# Designing against the helical face of a Micromonosporaceae flavin reductase

A histidine stands out at this site, a polar ring beside a stretch of leucine, isoleucine and valine side chains. It belongs to the target, a flavin reductase from Micromonosporaceae (the sequence may be just one domain), and the binder is a 68-residue miniprotein. Nothing here rests on measured binding; all structures and effects are predicted.

Target sequence: MGLLSVHQPVRPQWICAGCGAAWPCRTRKRQLVAEFTGARISLILHLSAYLVQACEDLPHTPSGVLHARFLAWPRSAALRNE

Starting binder: SLEEELDKLAELPILVFKDLIEAIAEEIGEGGDSSEESSEIIEQVTKLYGIFVDKFMRVIERMLKEDQ

Computed backbone of the complex, before any changes:
Amino acid sequence: MGLLSVHQPVRPQWICAGCGAAWPCRTRKRQLVAEFTGARISLILHLSAYLVQACEDLPHTPSGVLHARFLAWPRSAALRNE
Amino acid sequence: SLEEELDKLAELPILVFKDLIEAIAEEIGEGGDSSEESSEIIEQVTKLYGIFVDKFMRVIERMLKEDQ
Repeated sequence: MGLLSVHQPVRPQWICAGCGAAWPCRTRKRQLVAEFTGARISLILHLSAYLVQACEDLPHTPSGVLHARFLAWPRSAALRNE
Repeated sequence: SLEEELDKLAELPILVFKDLIEAIAEEIGEGGDSSEESSEIIEQVTKLYGIFVDKFMRVIERMLKEDQ
């Protein structure tokens, strides 16, 4: 078993176990971009699996909002070097 | 209503598919002429998207059962 980030989602609230921010948190986003360098399709599919779970856990949040939360941030300059 | 919530949720596979198509187009556009490599990428994405849709449909089915 490989090492896992401490910035994992806590279900059903979808907050970060490592920092308490909404998951994916800023730190986890940075980790994922680095981990999936050159593999954007794989990153999208990886995040999509979490998105399906979040839709189940958060039925009152519009799916478009959840889609943006999980999948809109990897595009372009929206990523900061924080 | 449940029907309205399911209709909104049904948009999600479409949005994910759009994201994947955009990523494929970027990868192929940078690669240029290789039709064989492009076909392999498209086949892989199609297979993986099918797995996503299967998982998504299981969530829908679970929600329908719990509403009874």

The binder lays two helices across the site. The first runs from the target's Ser63 and His67 toward its Arg40, and the second crosses the target's Ile41, Leu45, Val52 and Glu56. Each candidate is built on the best design so far, the incumbent, and compared with it. Replacements are always in the binder.

## Facing the target's central helix

The first candidate has isoleucine in place of Leu9, which rests against the target's Cys55. With it, the target is predicted to be engaged about as well as by the starting design, which remains the incumbent. Ile9 only grazes the target's Ser63, while the binder's Leu12 settles against that serine, perhaps offsetting the lost cysteine contact.

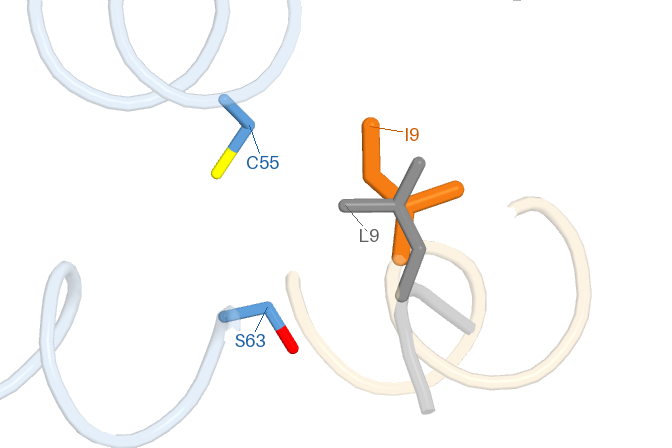
Isoleucine (orange) in place of Leu9 (gray), with the target's Cys55 and Ser63 in blue. Here and below, any dashes link polar atoms that lie close in one sampled model; the discussion ignores those that don't recur across predictions.

Next comes glutamine in place of Arg62, which forms a salt bridge with the target's Glu56. Predicted binding is flat against the incumbent, so the arginine stays. Gln62 finds no lasting partner. The bridge probably adds little, as is common for charge pairs exposed to water.

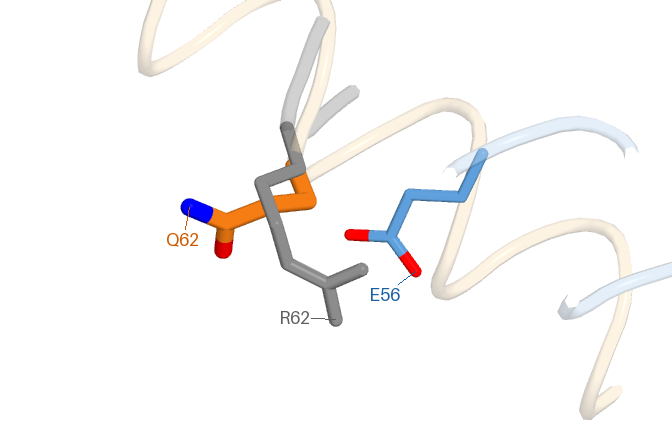
Glutamine in place of Arg62, beside the target's Glu56.

Two replacements arrive together: glutamine in place of Glu27, which brushes the target's Ile41, and methionine in place of Phe52, which lies on the target's Ser48 and Val52. Following these, modelled binding is enhanced, and this candidate becomes the incumbent. Gln27 still only brushes Ile41, Met52 touches its neighbours lightly, and the binder's Leu12 trades the target's Leu51 for Ser63. A flexible methionine may let the helices seat more comfortably, but neither replacement can be credited alone.

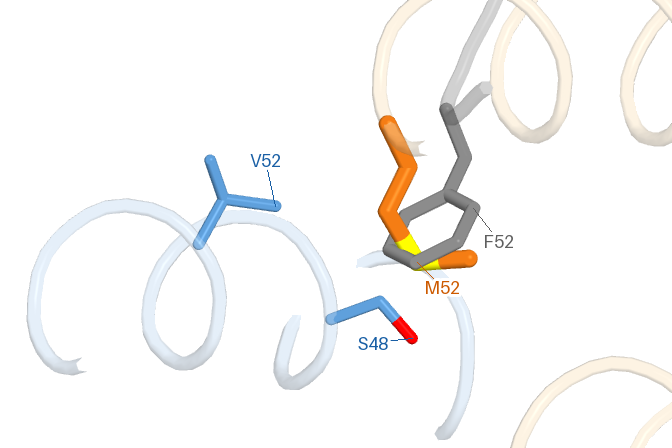
Methionine in place of Phe52, with the target's Ser48 and Val52.

## The nonpolar side chains and their neighbours

Now take serine in place of Leu12, which leans on the target's Ser63 and His67. The target is predicted to be engaged far worse than by the incumbent, and the candidate is dropped. No reliable bound arrangement emerges. Serine is small and polar, so it likely leaves a gap where leucine shields the target's surface from water.

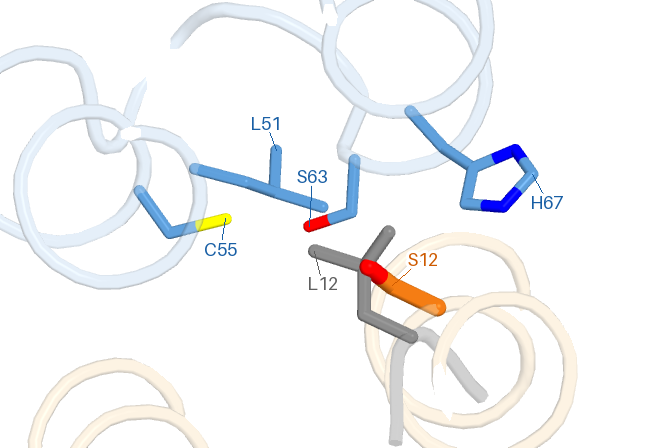
Serine in place of Leu12, with the target's Leu51, Cys55, Ser63 and His67.

Another candidate puts tyrosine in place of Val59, which sits against the target's Glu56. Computed binding is sharply down, and valine stays. The binder cannot be placed with confidence, plausibly because the ring needs much more room than this spot offers.

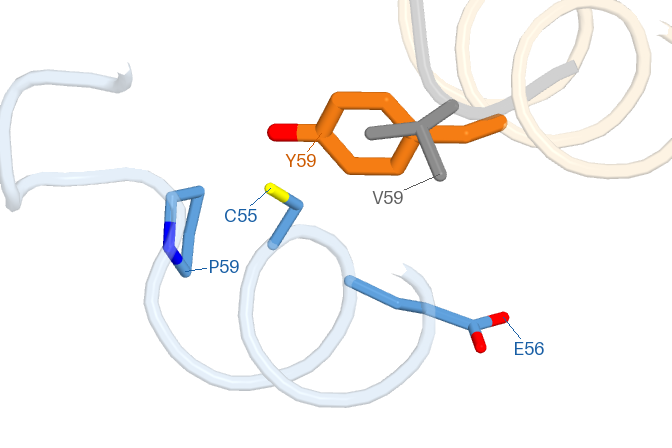
Tyrosine in place of Val59, near the target's Cys55, Glu56 and Pro59.

Then comes phenylalanine in place of Leu20, which covers the target's Ile44 and Leu45. Following this replacement, predicted binding is greatly reduced, so the incumbent holds. The docking is again uncertain. Both side chains are hydrophobic, which points to shape: a broad, rigid ring may not nestle where leucine does.

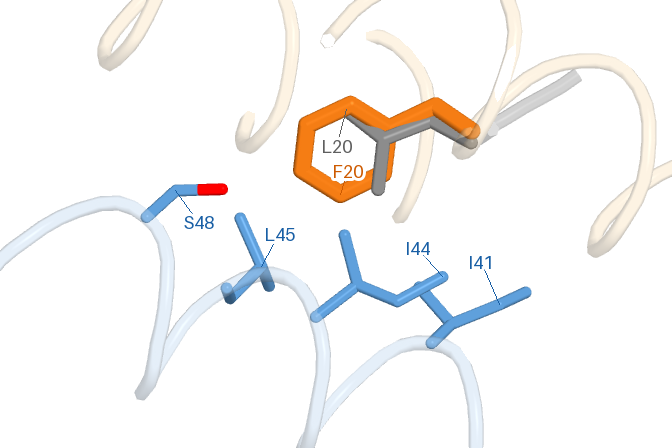
Phenylalanine in place of Leu20, with the target's Ile41, Ile44, Leu45 and Ser48.

Glutamate in place of Lys55 reverses the charge of a side chain lying on the target's Val52. The modelled candidate engages the target about as well as the incumbent and is not kept. Glu55 barely reaches the valine, suggesting that neither this contact nor the positive charge matters much here.

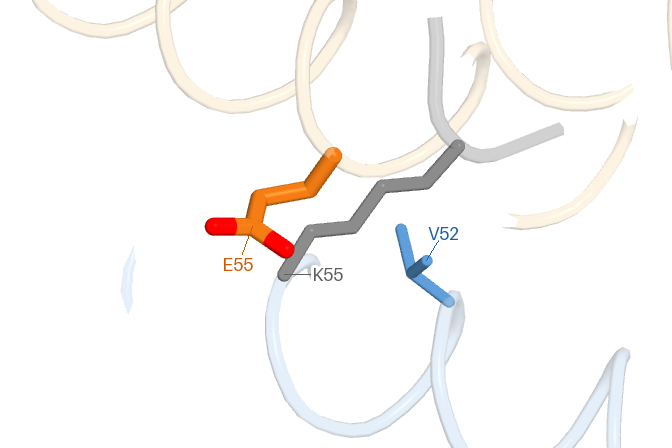
Glutamate in place of Lys55, next to the target's Val52.

## Along the binder's first helix

The next candidate has arginine in place of Lys8, which meets the target's Ser63 through a backbone hydrogen bond. Predicted binding is up, making this the incumbent. Arg8 hydrogen-bonds to the backbone of the target's Cys55 and lies against its Pro59, Pro62 and Ser63. The binder's Glu11 also gains a hydrogen bond and packing with Ser63. Arginine's flat tip, rich in hydrogen-bond donors, seems well suited to the exposed carbonyls where a helix gives way to a loop.

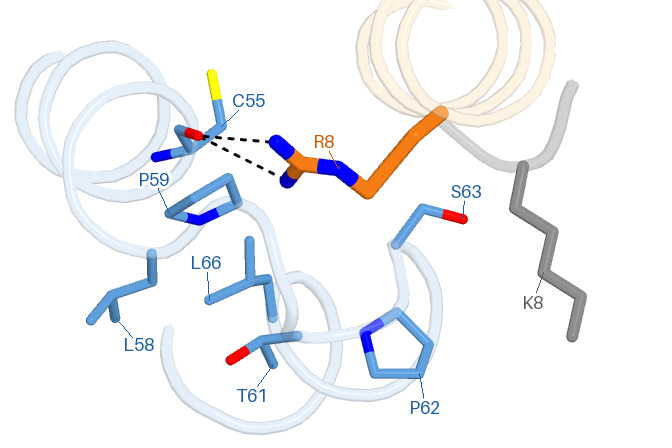
Arginine in place of Lys8, with the target's Cys55, Leu58, Pro59, Thr61, Pro62, Ser63 and Leu66.

Further along is leucine in place of Glu22, the salt-bridge partner of the target's Arg75. Following this replacement, computed binding is enhanced, and the leucine is carried forward. It hardly touches Arg75. Elsewhere, the binder's Arg8 bonds to the backbone of the target's Leu58, and its Leu12 and Glu36 reach the target's Val52 and Ala39, respectively. Contacts with the target's Pro62, Cys55 and Ser63 are lost by the binder's Arg8, Leu9 and Glu11, in that order. The gain may come from this resettling or from leucine's liking for helices.

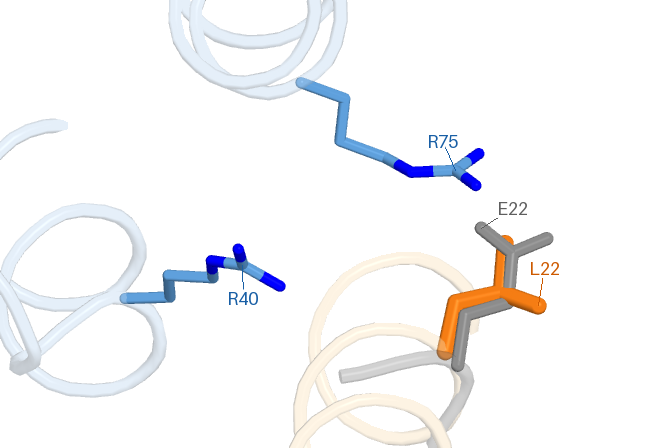
Leucine in place of Glu22, near the target's Arg40 and Arg75.

Threonine in place of Val16, which rests on the target's Ser48, comes with lysine in place of Ala23, which skims the target's Ile41 and Ile44. With both, the target is predicted to be engaged far worse, and neither is kept. No trustworthy complex forms. Each brings polarity to a largely nonpolar face, and lysine adds bulk, so either or both could be responsible.

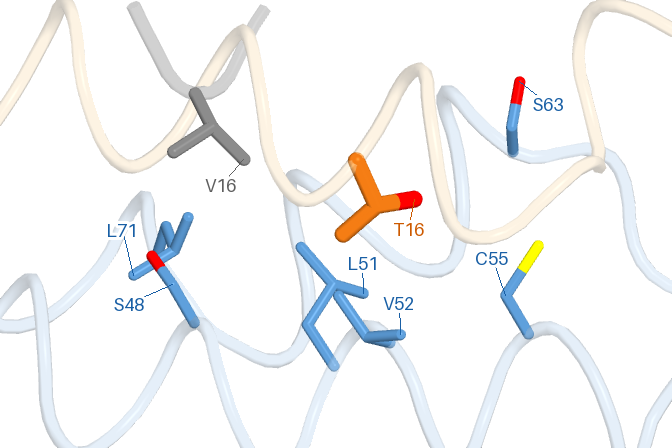
Threonine in place of Val16, laid onto the earlier design's pose, with the target's Ser48, Leu51, Val52, Cys55, Ser63 and Leu71.

Aspartate in place of Glu26 shortens a side chain that forms salt bridges with the target's Arg40 and Arg75. Modelled binding is flat, and the incumbent stays. Asp26 makes only glancing contact with the arginines, so these bridges at the rim appear dispensable.

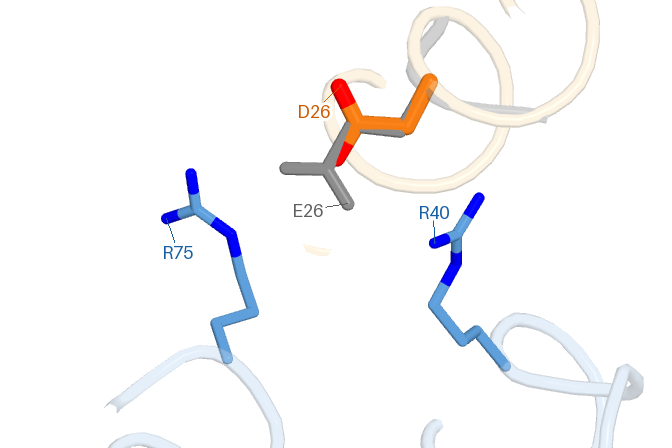
Aspartate in place of Glu26, with the target's Arg40 and Arg75.

## Across both helices

One candidate combines glycine in place of Leu48, which presses on the target's Ser48, with glutamate in place of Lys55, which by now touches the target's Val52 and pairs with its Glu56. Following these replacements, predicted binding is enhanced, and both enter the incumbent.

The binder shifts on the target, with Gly48 just skimming the target's Leu45 and Glu55 its Val52. The binder's Arg8 gives up the target's Cys55, Leu58 and Pro59 for a backbone hydrogen bond with Ser63, while the binder's Leu9 and Leu12 regain the target's Cys55 and Ser63, respectively. Since glutamate alone was neutral earlier, the room opened by glycine is a plausible cause, but glycine is never tried by itself.

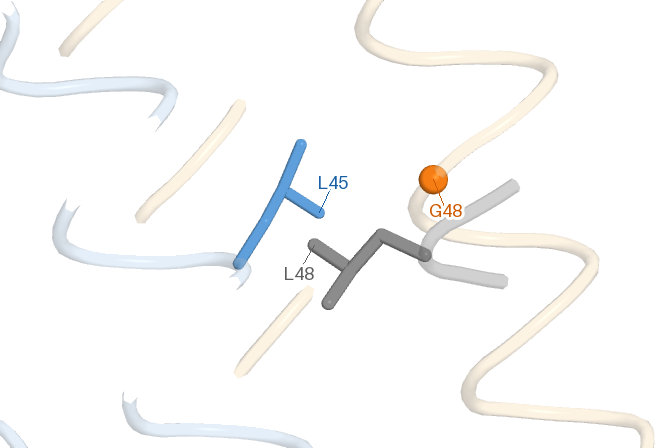
Glycine in place of Leu48, with the old binder laid onto the new pose beside the target's Leu45.

Next are glutamate in place of Arg8, now hydrogen-bonded to the target's Thr61 and Ser63, and alanine in place of Asp19. That aspartate lies on the target's Ile44, hydrogen-bonds to its His67 and pairs with its Arg75. The target is predicted to be engaged far worse, so the incumbent stands. The binder has no dependable placement. Glutamate cannot donate hydrogen bonds to carbonyls and alanine cannot bond to the histidine, but the two effects cannot be separated.

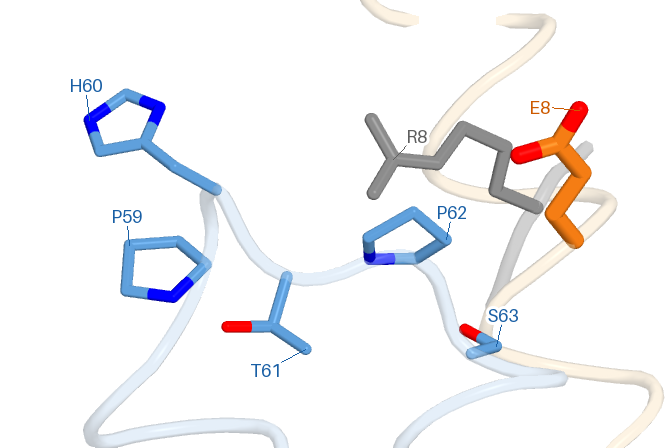
Glutamate in place of Arg8, laid onto the earlier design's pose, with the target's Pro59, His60, Thr61, Pro62 and Ser63.

Alanine in place of Glu40 changes a position with no steady target contact. Computed binding is up, and this becomes the incumbent. Ala40 is equally out of reach, but the binder's Arg8 returns to the target's Cys55 backbone and Pro59, dropping its hydrogen bond with Ser63. The binder's Glu11 settles on that serine, and its Met52 leaves the target's Val52. The effect is presumably indirect: alanine favors helices and removes a charge from a very acidic stretch.

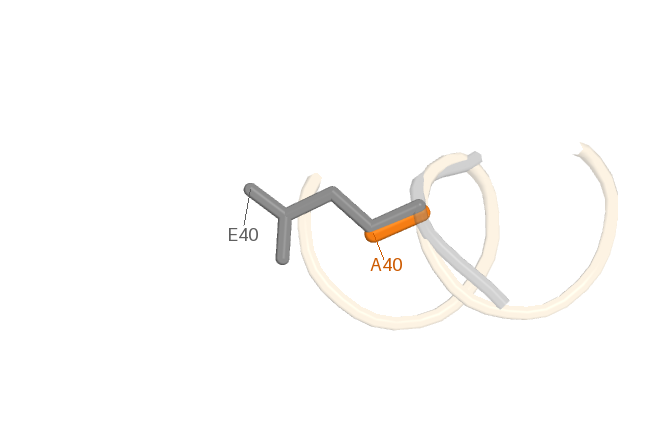
Alanine in place of Glu40, with no target residue close enough to draw.

Now consider serine in place of Asp19, which lies on the target's Ile44 and hydrogen-bonds to its His67. Following this replacement, modelled binding is reduced, and aspartate stays. Ser19 keeps both contacts. The binder's Leu15 gains contacts with the target's Ser63 and His67, and its Val16 with the target's Leu71, though its Leu9 loses the target's Cys55. A charged carboxylate may simply be a better partner for the histidine than a hydroxyl.

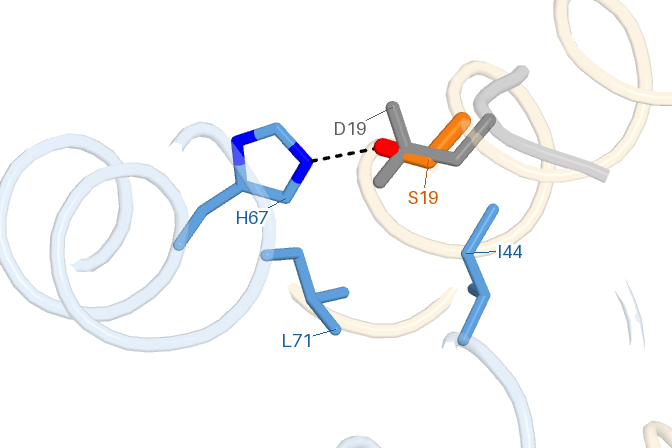
Serine in place of Asp19, with the target's Ile44, His67 and Leu71.

## The second helix and the rim

Lysine in place of Ser35 alters a residue with no lasting target contact. The target is predicted to be engaged as well as by the incumbent, which is retained. Lys35 finds no partner either, as expected if it points into solvent.

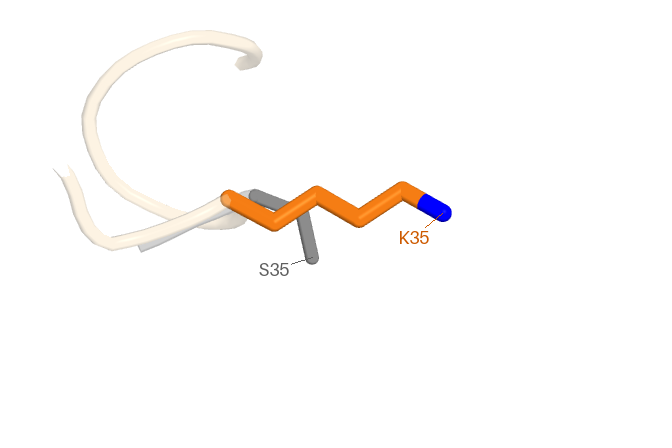
Lysine in place of Ser35, with no target residue near enough to show.

Aspartate in place of Glu26 returns, on a background where the glutamate only grazes the target's Arg40. Predicted binding is flat, and glutamate stays. This time Asp26 does form a salt bridge with Arg40. Gaining a bridge here seems to matter as little as losing one.

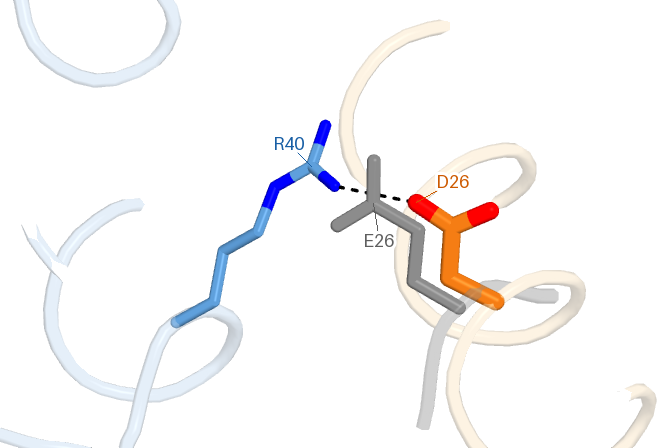
Aspartate in place of Glu26, beside the target's Arg40.

Another candidate has glycine in place of Val53, which has no steady hold on the target. Following this replacement, computed binding is greatly reduced, and it is discarded. Gly53 makes no lasting contact either, and the binder's Arg8 loses its hydrogen bond to the backbone of the target's Thr61. That seems too little to explain the drop; glycine may loosen the helix or the binder's own core.

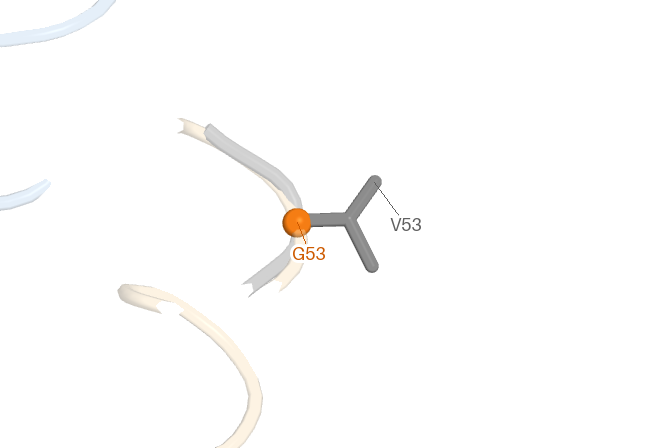
Glycine in place of Val53, with no target residue within drawing range.

Isoleucine in place of Tyr49 swaps a side chain that only brushes the target's Leu45. The modelled candidate engages the target far worse than the incumbent and is set aside. Ile49 brushes the same leucine. The binder's Arg8, Ile24 and Arg62 gain contacts with the target's Leu58, Ile41 and Glu56, respectively, while its Leu9, Glu11 and Val45 lose the target's Cys55, Ser63 and Ile41. This reshuffling offers no clear explanation, though tyrosine may help brace the binder's helices.

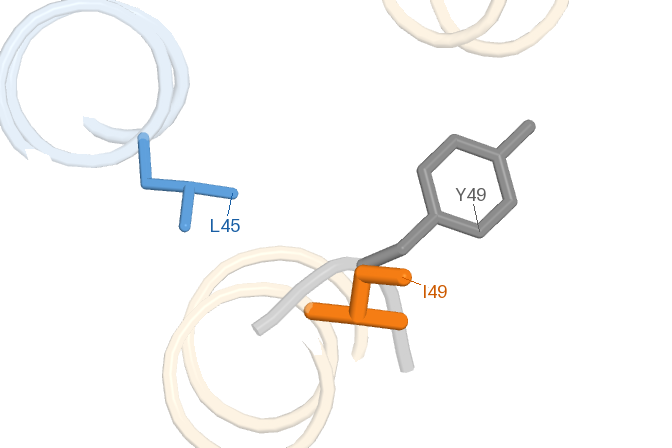
Isoleucine in place of Tyr49, next to the target's Leu45.

## What this surface wants

The overall best is the candidate that adds alanine in place of Glu40. It also carries Arg8, Leu22, Gln27, Gly48, Met52 and Glu55, and is predicted to bind far better than the start, with a confidently modelled interface.

Final binder: SLEEELDRLAELPILVFKDLILAIAEQIGEGGDSSEESSAIIEQVTKGYGIMVDEFMRVIERMLKEDQ

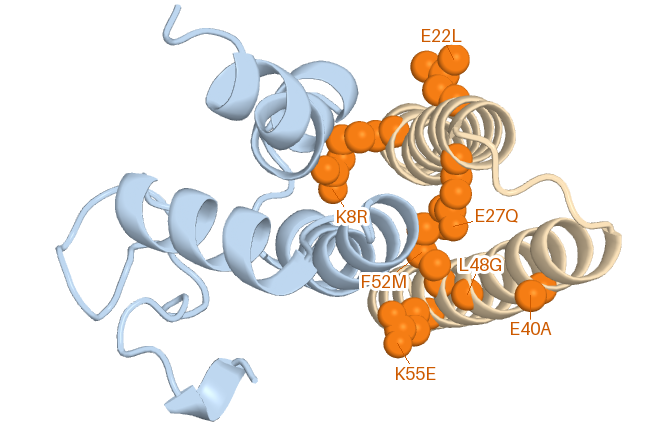
The final complex, with the target in pale blue, the binder in pale orange and side chains that differ from the start as orange spheres.

The predictions favor arginine at binder position 8, offering hydrogen bonds to the backbone of the target's Cys55 and Thr61, with the binder's Glu11 alongside on the target's Ser63. They favor aspartate at position 19 for the target's His67. The nonpolar middle wants a fitted shape: leucine at 12 over the target's Leu51, Cys55, Ser63 and His67, leucine at 20 on its Ile44 and Leu45, and a compact valine at 59 against its Glu56. In the final model, the binder's Gln44 and Val45 also cover the target's Ile41, and its Phe56 the target's Val52 and Cys55, though none of these is varied.

The predictions argue against aromatic rings at binder positions 20 and 59, serine at 12 or 19, and the pairing of Thr16 with Lys23. They also favor keeping the binder's Tyr49 and Val53, despite how little these touch the target. Salt bridges to the target's Arg40, Glu56 and Arg75 appear optional, and should not come at the expense of the central packing or the binder's own fold.